# Side-chain choices for a nanobody against an Acidimicrobiia FAD-binding protein

A surface that mixes charged side chains, exposed backbone and nonpolar patches poses an awkward problem: a binder must displace water without leaving buried polar groups unpaired. Here that surface belonged to an FAD-binding FR-type domain-containing protein from Acidimicrobiia.

Target sequence, possibly a single domain: MADDDDLKARLLAVRKPPPAFEEVRVAEHVELTSRMLRVTLEGDVLRRIEIDQPAMSVRFVVPWPGDELELPEWNGNEFLLADGSRPALRTFTPLRHDAASGRLDLEIVRHEGGAVSNWAETAARGSAAALSGPGVGYEFPADASRLLVFGDETALPAVGQLIDMAPADLVLDIHAEVIRADARLDLGARLIDSVTWYETPSGATPGGRLADRMGELDELPGDTHVWAAGEASSVQRIRNHLFKSLGVERSRGTVRGYWKPARH

Starting nanobody: EVQLVESGGGLVQPGGSLTLSCAASGFTFRKLAMAWYRQAPGKKRELVAAINRGGATNYMDSVKGRFTISRDNAKNSVYLQMNSLRAEDTAVYYCARYYVYGGGVDSWGQGTLVTVSS

Predicted structure:
Amino acid sequence: MADDDDLKARLLAVRKPPPAFEEVRVAEHVELTSRMLRVTLEGDVLRRIEIDQPAMSVRFVVPWPGDELELPEWNGNEFLLADGSRPALRTFTPLRHDAASGRLDLEIVRHEGGAVSNWAETAARGSAAALSGPGVGYEFPADASRLLVFGDETALPAVGQLIDMAPADLVLDIHAEVIRADARLDLGARLIDSVTWYETPSGATPGGRLADRMGELDELPGDTHVWAAGEASSVQRIRNHLFKSLGVERSRGTVRGYWKPARH
Amino acid sequence: EVQLVESGGGLVQPGGSLTLSCAASGFTFRKLAMAWYRQAPGKKRELVAAINRGGATNYMDSVKGRFTISRDNAKNSVYLQMNSLRAEDTAVYYCARYYVYGGGVDSWGQGTLVTVSS
Repeated sequence: MADDDDLKARLLAVRKPPPAFEEVRVAEHVELTSRMLRVTLEGDVLRRIEIDQPAMSVRFVVPWPGDELELPEWNGNEFLLADGSRPALRTFTPLRHDAASGRLDLEIVRHEGGAVSNWAETAARGSAAALSGPGVGYEFPADASRLLVFGDETALPAVGQLIDMAPADLVLDIHAEVIRADARLDLGARLIDSVTWYETPSGATPGGRLADRMGELDELPGDTHVWAAGEASSVQRIRNHLFKSLGVERSRGTVRGYWKPARH
Repeated sequence: EVQLVESGGGLVQPGGSLTLSCAASGFTFRKLAMAWYRQAPGKKRELVAAINRGGATNYMDSVKGRFTISRDNAKNSVYLQMNSLRAEDTAVYYCARYYVYGGGVDSWGQGTLVTVSS
């Protein structure tokens, strides 16, 4: 399974290399919550891209501390700097894109040790960064009346886009995990939607509550699809339960790892 | 430049109907949720109805079943059909660009006055 998925990803990368990085600059920087920063970016590339699906992604590169911005290049396998080192690169959900003004927002979860999150704490108007993308987003299934949604703090922007773009008769059943209550964001849920909030136990890696909730399901109703995103090990538990334990068809679930905890 | 221009307000008797319109320009209309807000004298501005990019609608409790929000992406317009009007519906009605995620307004129109009176 992992070898087949890895081979497919490499074949797709060879046939369709990711877009090159292009420079952008910080236009605005604001704290949304104790856990979330919003950075508004501007640049000519943002006048040319199209953000028209929920949960699309962009690659975002910032300079390492003390360095000037360097645009990494694709080598057939990954993006690298000229000296062969890895850039400070993370993937984000593109929000509030406006092609006319050439602007786009990213929302960055605050945590210690993350190169991009540390950069975001001190980024000012005019700070240079780079973007590549967008990547393909989520296509709502035509044969579903319900979408079961699991997301941690990193996925809240994408969950908000799912709500914003959902067909009128598709019901969203949303399960969102944050490390504390003041990190909750107004997701804009519709009257037909439901939102259940979970808090990460002290000292635990985020996403365990979501994986536990999925693990409590004995079946998935036939008209229900699943969307899940967040910490890699927690979404792997969700993936295993959904596709292995419940035996749900792969076409009925989208499960993406957005991040992994740093190793010590 | 973002512009939101409301029209269709006026004086109407209780039980009557009005259709408000909002013409939008200066942004990609189909990519944003739209909303109607209202403000009665001495009160804070409140959300009346919203419509997201996918067409889903949301209404405040007191107008549900009486008001209908709709949009026409080809005409860059959003509408509010108001039926069975009551005196408490008297307010200035504002069209707004509305962000579903985060629950905020970034742009307002000038407003159009609706007066429901005998």

Numbering runs sequentially along each chain, with no antibody scheme. All structures, and all verdicts on whether binding rose, fell or held, were computed rather than measured. Each round tested one substitution against the baseline, the best design up to that point.

## 1. Arg53→Leu

Arg53→Leu, in CDR2, came out behind in the prediction. Arginine had rested against the target's Asp164 and Met165, sharing a backbone hydrogen bond with Asp164. The leucine variant could not be placed reliably, so the value of a long, charged side chain beside this acidic residue remained an inference.

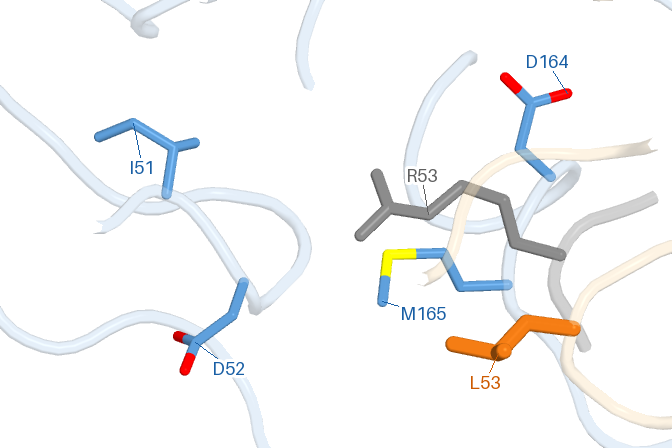
Arg53→Leu, with the old side chain in gray, the new one in orange, and target residues Ile51, Asp52, Asp164 and Met165 in blue. The close-ups each come from a single predicted structure, whose polar contacts are dashed; the description keeps to bonds found in a majority of the models.

## 2. Gly55→Thr

The CDR2 substitution Gly55→Thr finished about level in the prediction and was not kept. Glycine had only grazed the target's Ala168, and threonine found no lasting partner, consistent with a position at the edge of the interface.

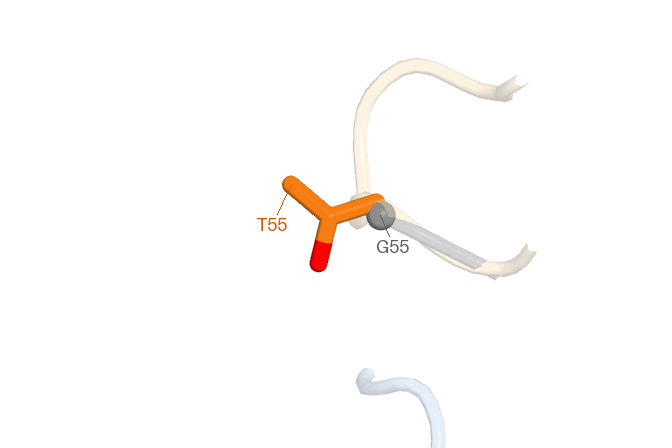
Gly55→Thr, with no target residue close enough to be drawn.

## 3. Tyr101→Phe

With Tyr101→Phe in CDR3, the design came out far behind in the prediction. Tyrosine had hydrogen-bonded to the target's Glu107 while nestling among Leu156, Pro157, Gly160, Leu185 and Leu187. Phenylalanine lacks only the hydroxyl, yet gave no trustworthy pose, suggesting that this polar link anchored the ring in its largely nonpolar surroundings.

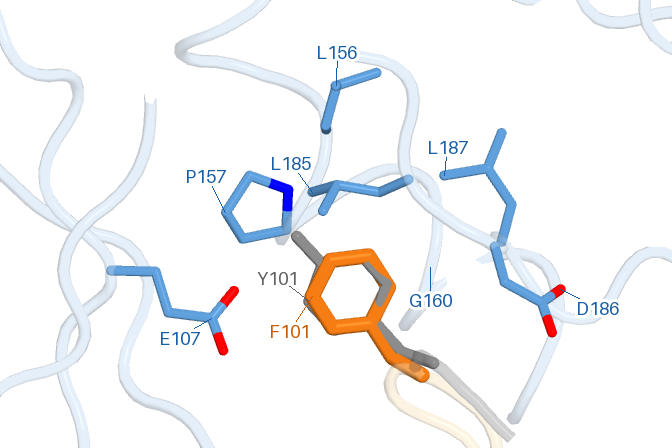
Tyr101→Phe among target residues including Glu107, Leu156, Pro157 and Leu187.

## 4. Arg53→Tyr

Arg53→Tyr put the nanobody far behind in the prediction. Where arginine had lain along the target's Asp164 and Met165, tyrosine yielded no dependable arrangement. Both replacements at this CDR2 position removed positive charge and flexibility, either of which may have mattered.

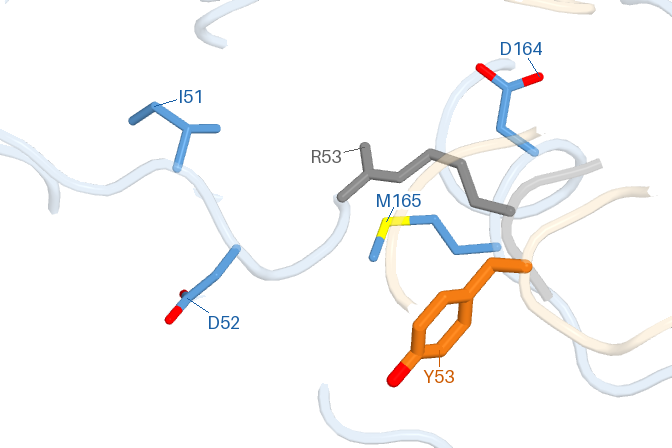
Arg53→Tyr beside target residues Ile51, Asp52, Asp164 and Met165.

## 5. Gly104→Glu

Gly104→Glu, in CDR3, came out ahead in the prediction and became the baseline. Glycine had made no consistent contact, whereas glutamate formed salt bridges with the target's Arg38 and Arg96. Elsewhere, the binder's Arg53 gained a backbone hydrogen bond to target Asp164. Offering a carboxylate to a basic patch was the likeliest source of the gain.

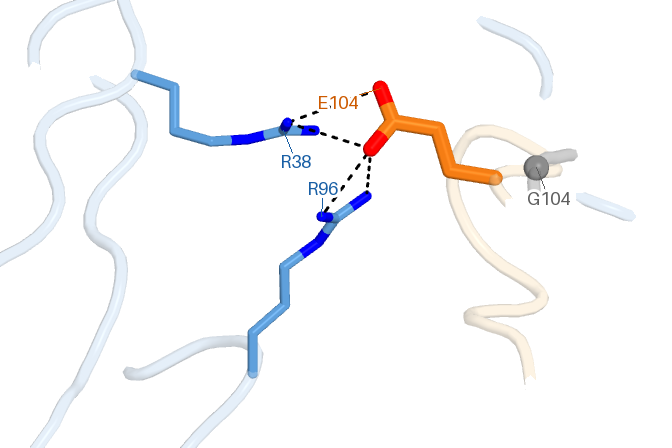
Gly104→Glu with target residues Arg38 and Arg96.

## 6. Asn52→Ala

The prediction placed Asn52→Ala, in CDR2, far ahead, and it was carried forward with Glu104. Asparagine had hydrogen-bonded to the target backbone at Ile163 and Asp164. Alanine gave up those bonds, stayed against Asp164 and also met Leu191.

The surroundings adjusted too. The binder's Leu47 reached target Arg190, and its Asn58 bonded to the Arg190 backbone and leaned on Leu191, while binder Ala56 and Val100 left Arg190 and Gly188, respectively. The smaller side chain may have let this face settle into a better fit, outweighing the lost hydrogen bonds.

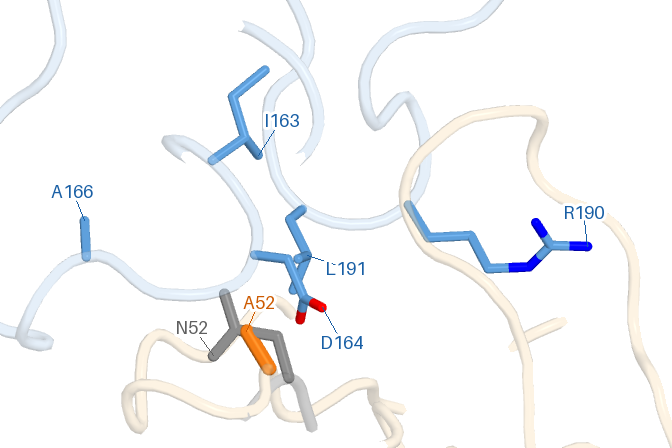
Asn52→Ala near target residues Ile163, Asp164, Ala166, Arg190 and Leu191.

## 7. Ala50→Leu

Ala50→Leu, also in CDR2, moved ahead in the prediction and joined the baseline. Alanine had scarcely reached the target's Arg190 and Leu191, but leucine sat against both. It probably filled space beside the target leucine and the arginine's hydrocarbon stem. The gain came although the binder's Ala52 and Asn58 lost contact with Leu191, and its Tyr98 with Arg190.

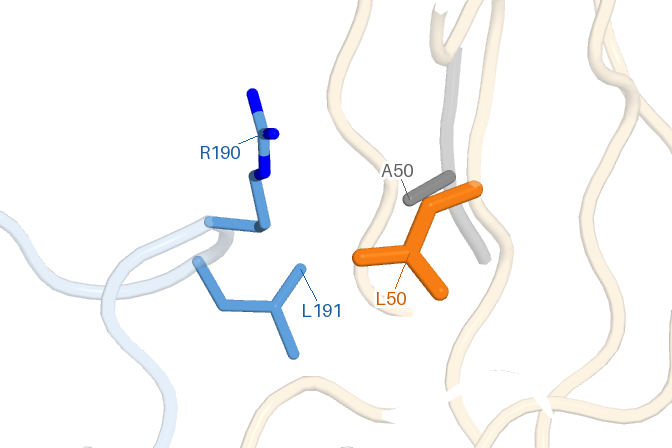
Ala50→Leu beside target residues Arg190 and Leu191.

## 8. Ala33→Leu

In CDR1, Ala33→Leu came out far behind in the prediction. Alanine had just brushed the target's Asp164, and the leucine variant had no convincing placement. Crowding was a plausible cause, since a light contact need not mean there is room for more.

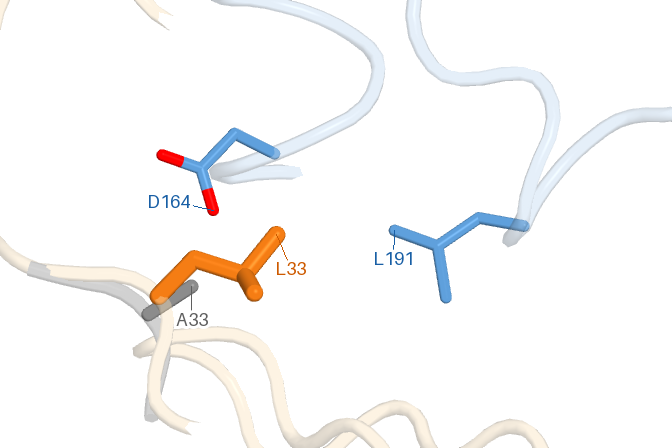
Ala33→Leu, with the variant laid onto the earlier design's pose, near target residues Asp164 and Leu191.

## 9. Gly55→Val

Gly55→Val fell far behind the baseline in the prediction. Glycine had skimmed the target's Ala166 and Ala168, while valine made no stable contact. The binder's Leu47, Leu50 and Asn58 each lost an interaction with the target's Arg190–Leu191 stretch, despite new packing by binder Ala56, Val100 and Tyr101. Similarly shaped threonine had been tolerated, so branching alone was a poor explanation; valine's lack of a hydroxyl or the changed baseline may have been responsible.

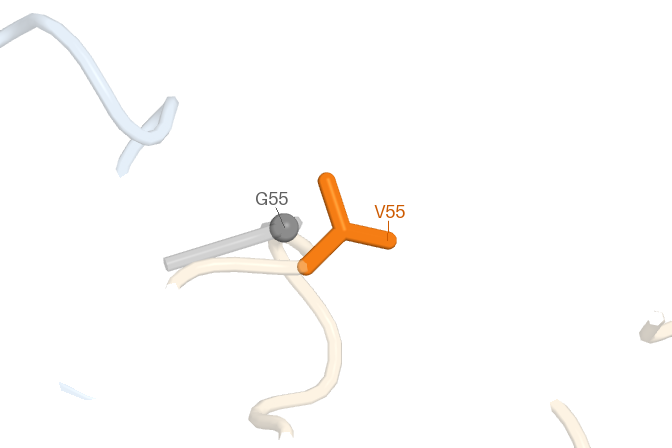
Gly55→Val, with no target residue near enough to appear.

## 10. Ala56→Phe

The CDR2 substitution Ala56→Phe ended behind in the prediction. Alanine had sat at the fringe of the target's Ala168 and Leu191. Phenylalanine pressed against Ala168 and Arg190, and the binder's Tyr101 picked up target Leu185. These added contacts did not explain the setback.

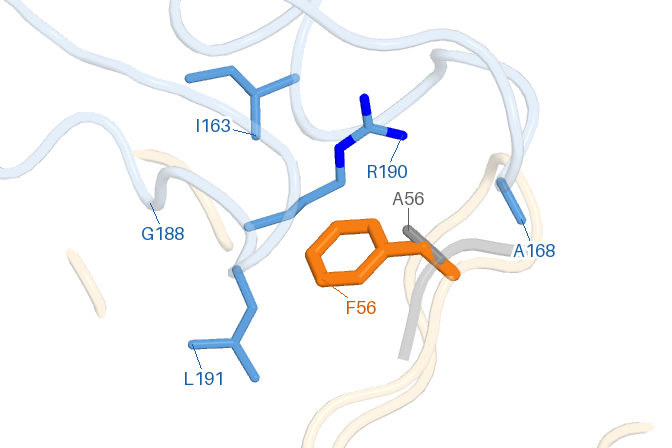
Ala56→Phe among target residues including Ala168, Arg190 and Leu191.

## 11. Gly103→Ala

Gly103→Ala, in CDR3, left the design far behind in the prediction. Glycine had made only glancing contact with the target's Asp186. Alanine held no steady contact, and the nanobody shifted on the target. The loop may have needed a backbone shape or tight clearance that only glycine allows.

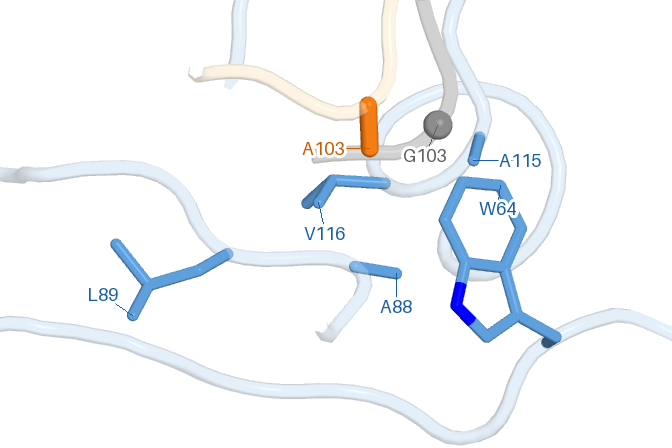
Gly103→Ala, with the old binder laid onto the new pose, near target residues Trp64, Ala88, Leu89, Ala115 and Val116.

## 12. Val100→Trp

The variant carrying Val100→Trp in CDR3 came out far behind in the prediction. Valine had fitted against the target's Asp164 and Leu191. Tryptophan kept Asp164 but traded Leu191 for Gly188, hydrogen-bonding to its backbone. Despite gains elsewhere, including a salt bridge from binder Glu104 to target Arg38, the binder's Leu47, Leu50 and Asn58 lost the same interactions as in round 9. The bulky ring probably pushed that face out of position.

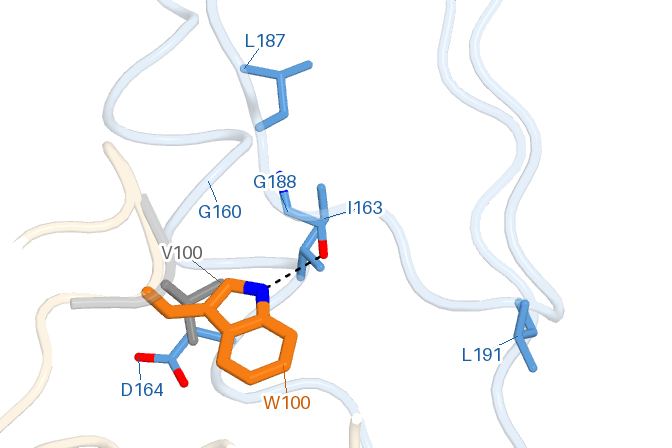
Val100→Trp with target residues including Asp164, Gly188 and Leu191.

## 13. Lys31→Phe

Lys31→Phe, in CDR1, landed far behind in the prediction. Lysine's salt bridge to the target's Glu50 gave way to a ring lying against Glu50 and Asp52, likely a poor match for two carboxylates. The binder's Arg53 and Ala56 gained contacts, but its Leu47, Leu50 and Asn58 again lost interactions with target Arg190 and Leu191.

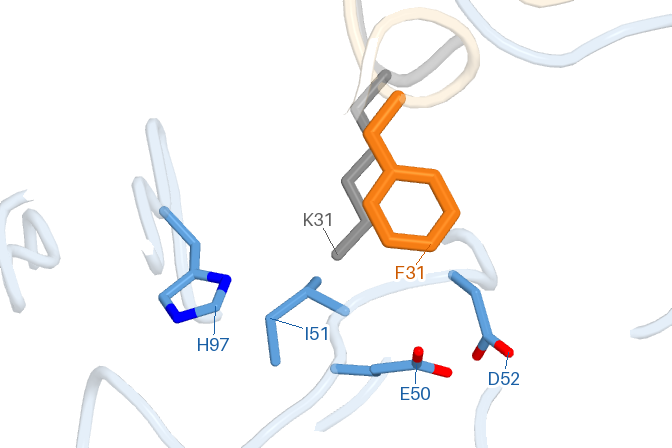
Lys31→Phe beside target residues Glu50, Ile51, Asp52 and His97.

## 14. Asn58→Gln

The prediction put Asn58→Gln, in CDR2, far behind. Asparagine had rested on the target's Arg190 and hydrogen-bonded to its backbone, whereas glutamine merely brushed Gly188, Ala189 and Arg190. Binder Leu47 lost Arg190, and Leu50 and Val100 lost Leu191, although Ala56 and Val100 found other contacts. One extra methylene apparently carried the amide out of bonding position.

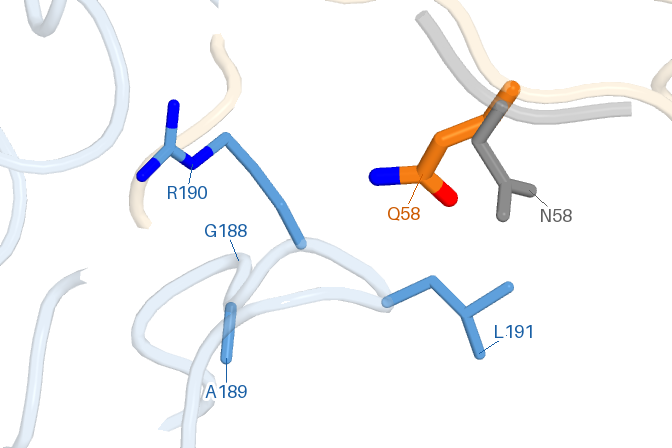
Asn58→Gln near target residues Gly188, Ala189, Arg190 and Leu191.

## The best design and what the target favored

The round 7 design, combining Gly104→Glu, Asn52→Ala and Ala50→Leu, ranked highest. It came out far ahead of the start in the prediction, with a confidently modelled interface.

Final sequence: EVQLVESGGGLVQPGGSLTLSCAASGFTFRKLAMAWYRQAPGKKRELVALIARGGATNYMDSVKGRFTISRDNAKNSVYLQMNSLRAEDTAVYYCARYYVYGGEVDSWGQGTLVTVSS

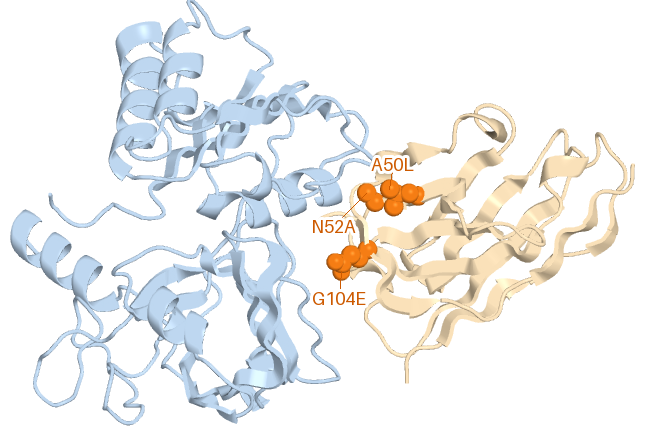
The final complex, with the target in pale blue, the binder in pale orange, and the side chains that differ from the start as orange spheres.

In CDR3, the predictions favored tyrosine at 101, pairing its hydroxyl with the target's Glu107, and an acidic residue at 104, which retained its salt bridge to target Arg96 in the final model. They also favored basic side chains near the target's acids: Lys31, alongside the untested Arg30, facing Glu50, and Arg53 beside Asp164.

Around the target's Arg190 and Leu191, the preferred binder combination was a small Ala52, a space-filling Leu50, a compact Val100 and the short amide of Asn58, supported by framework Leu47. The predictions argued against added bulk at binder positions 33, 56, 100 and 103, and against valine at 55. New contacts elsewhere repeatedly failed to make up for a loosened fit along Arg190 and Leu191.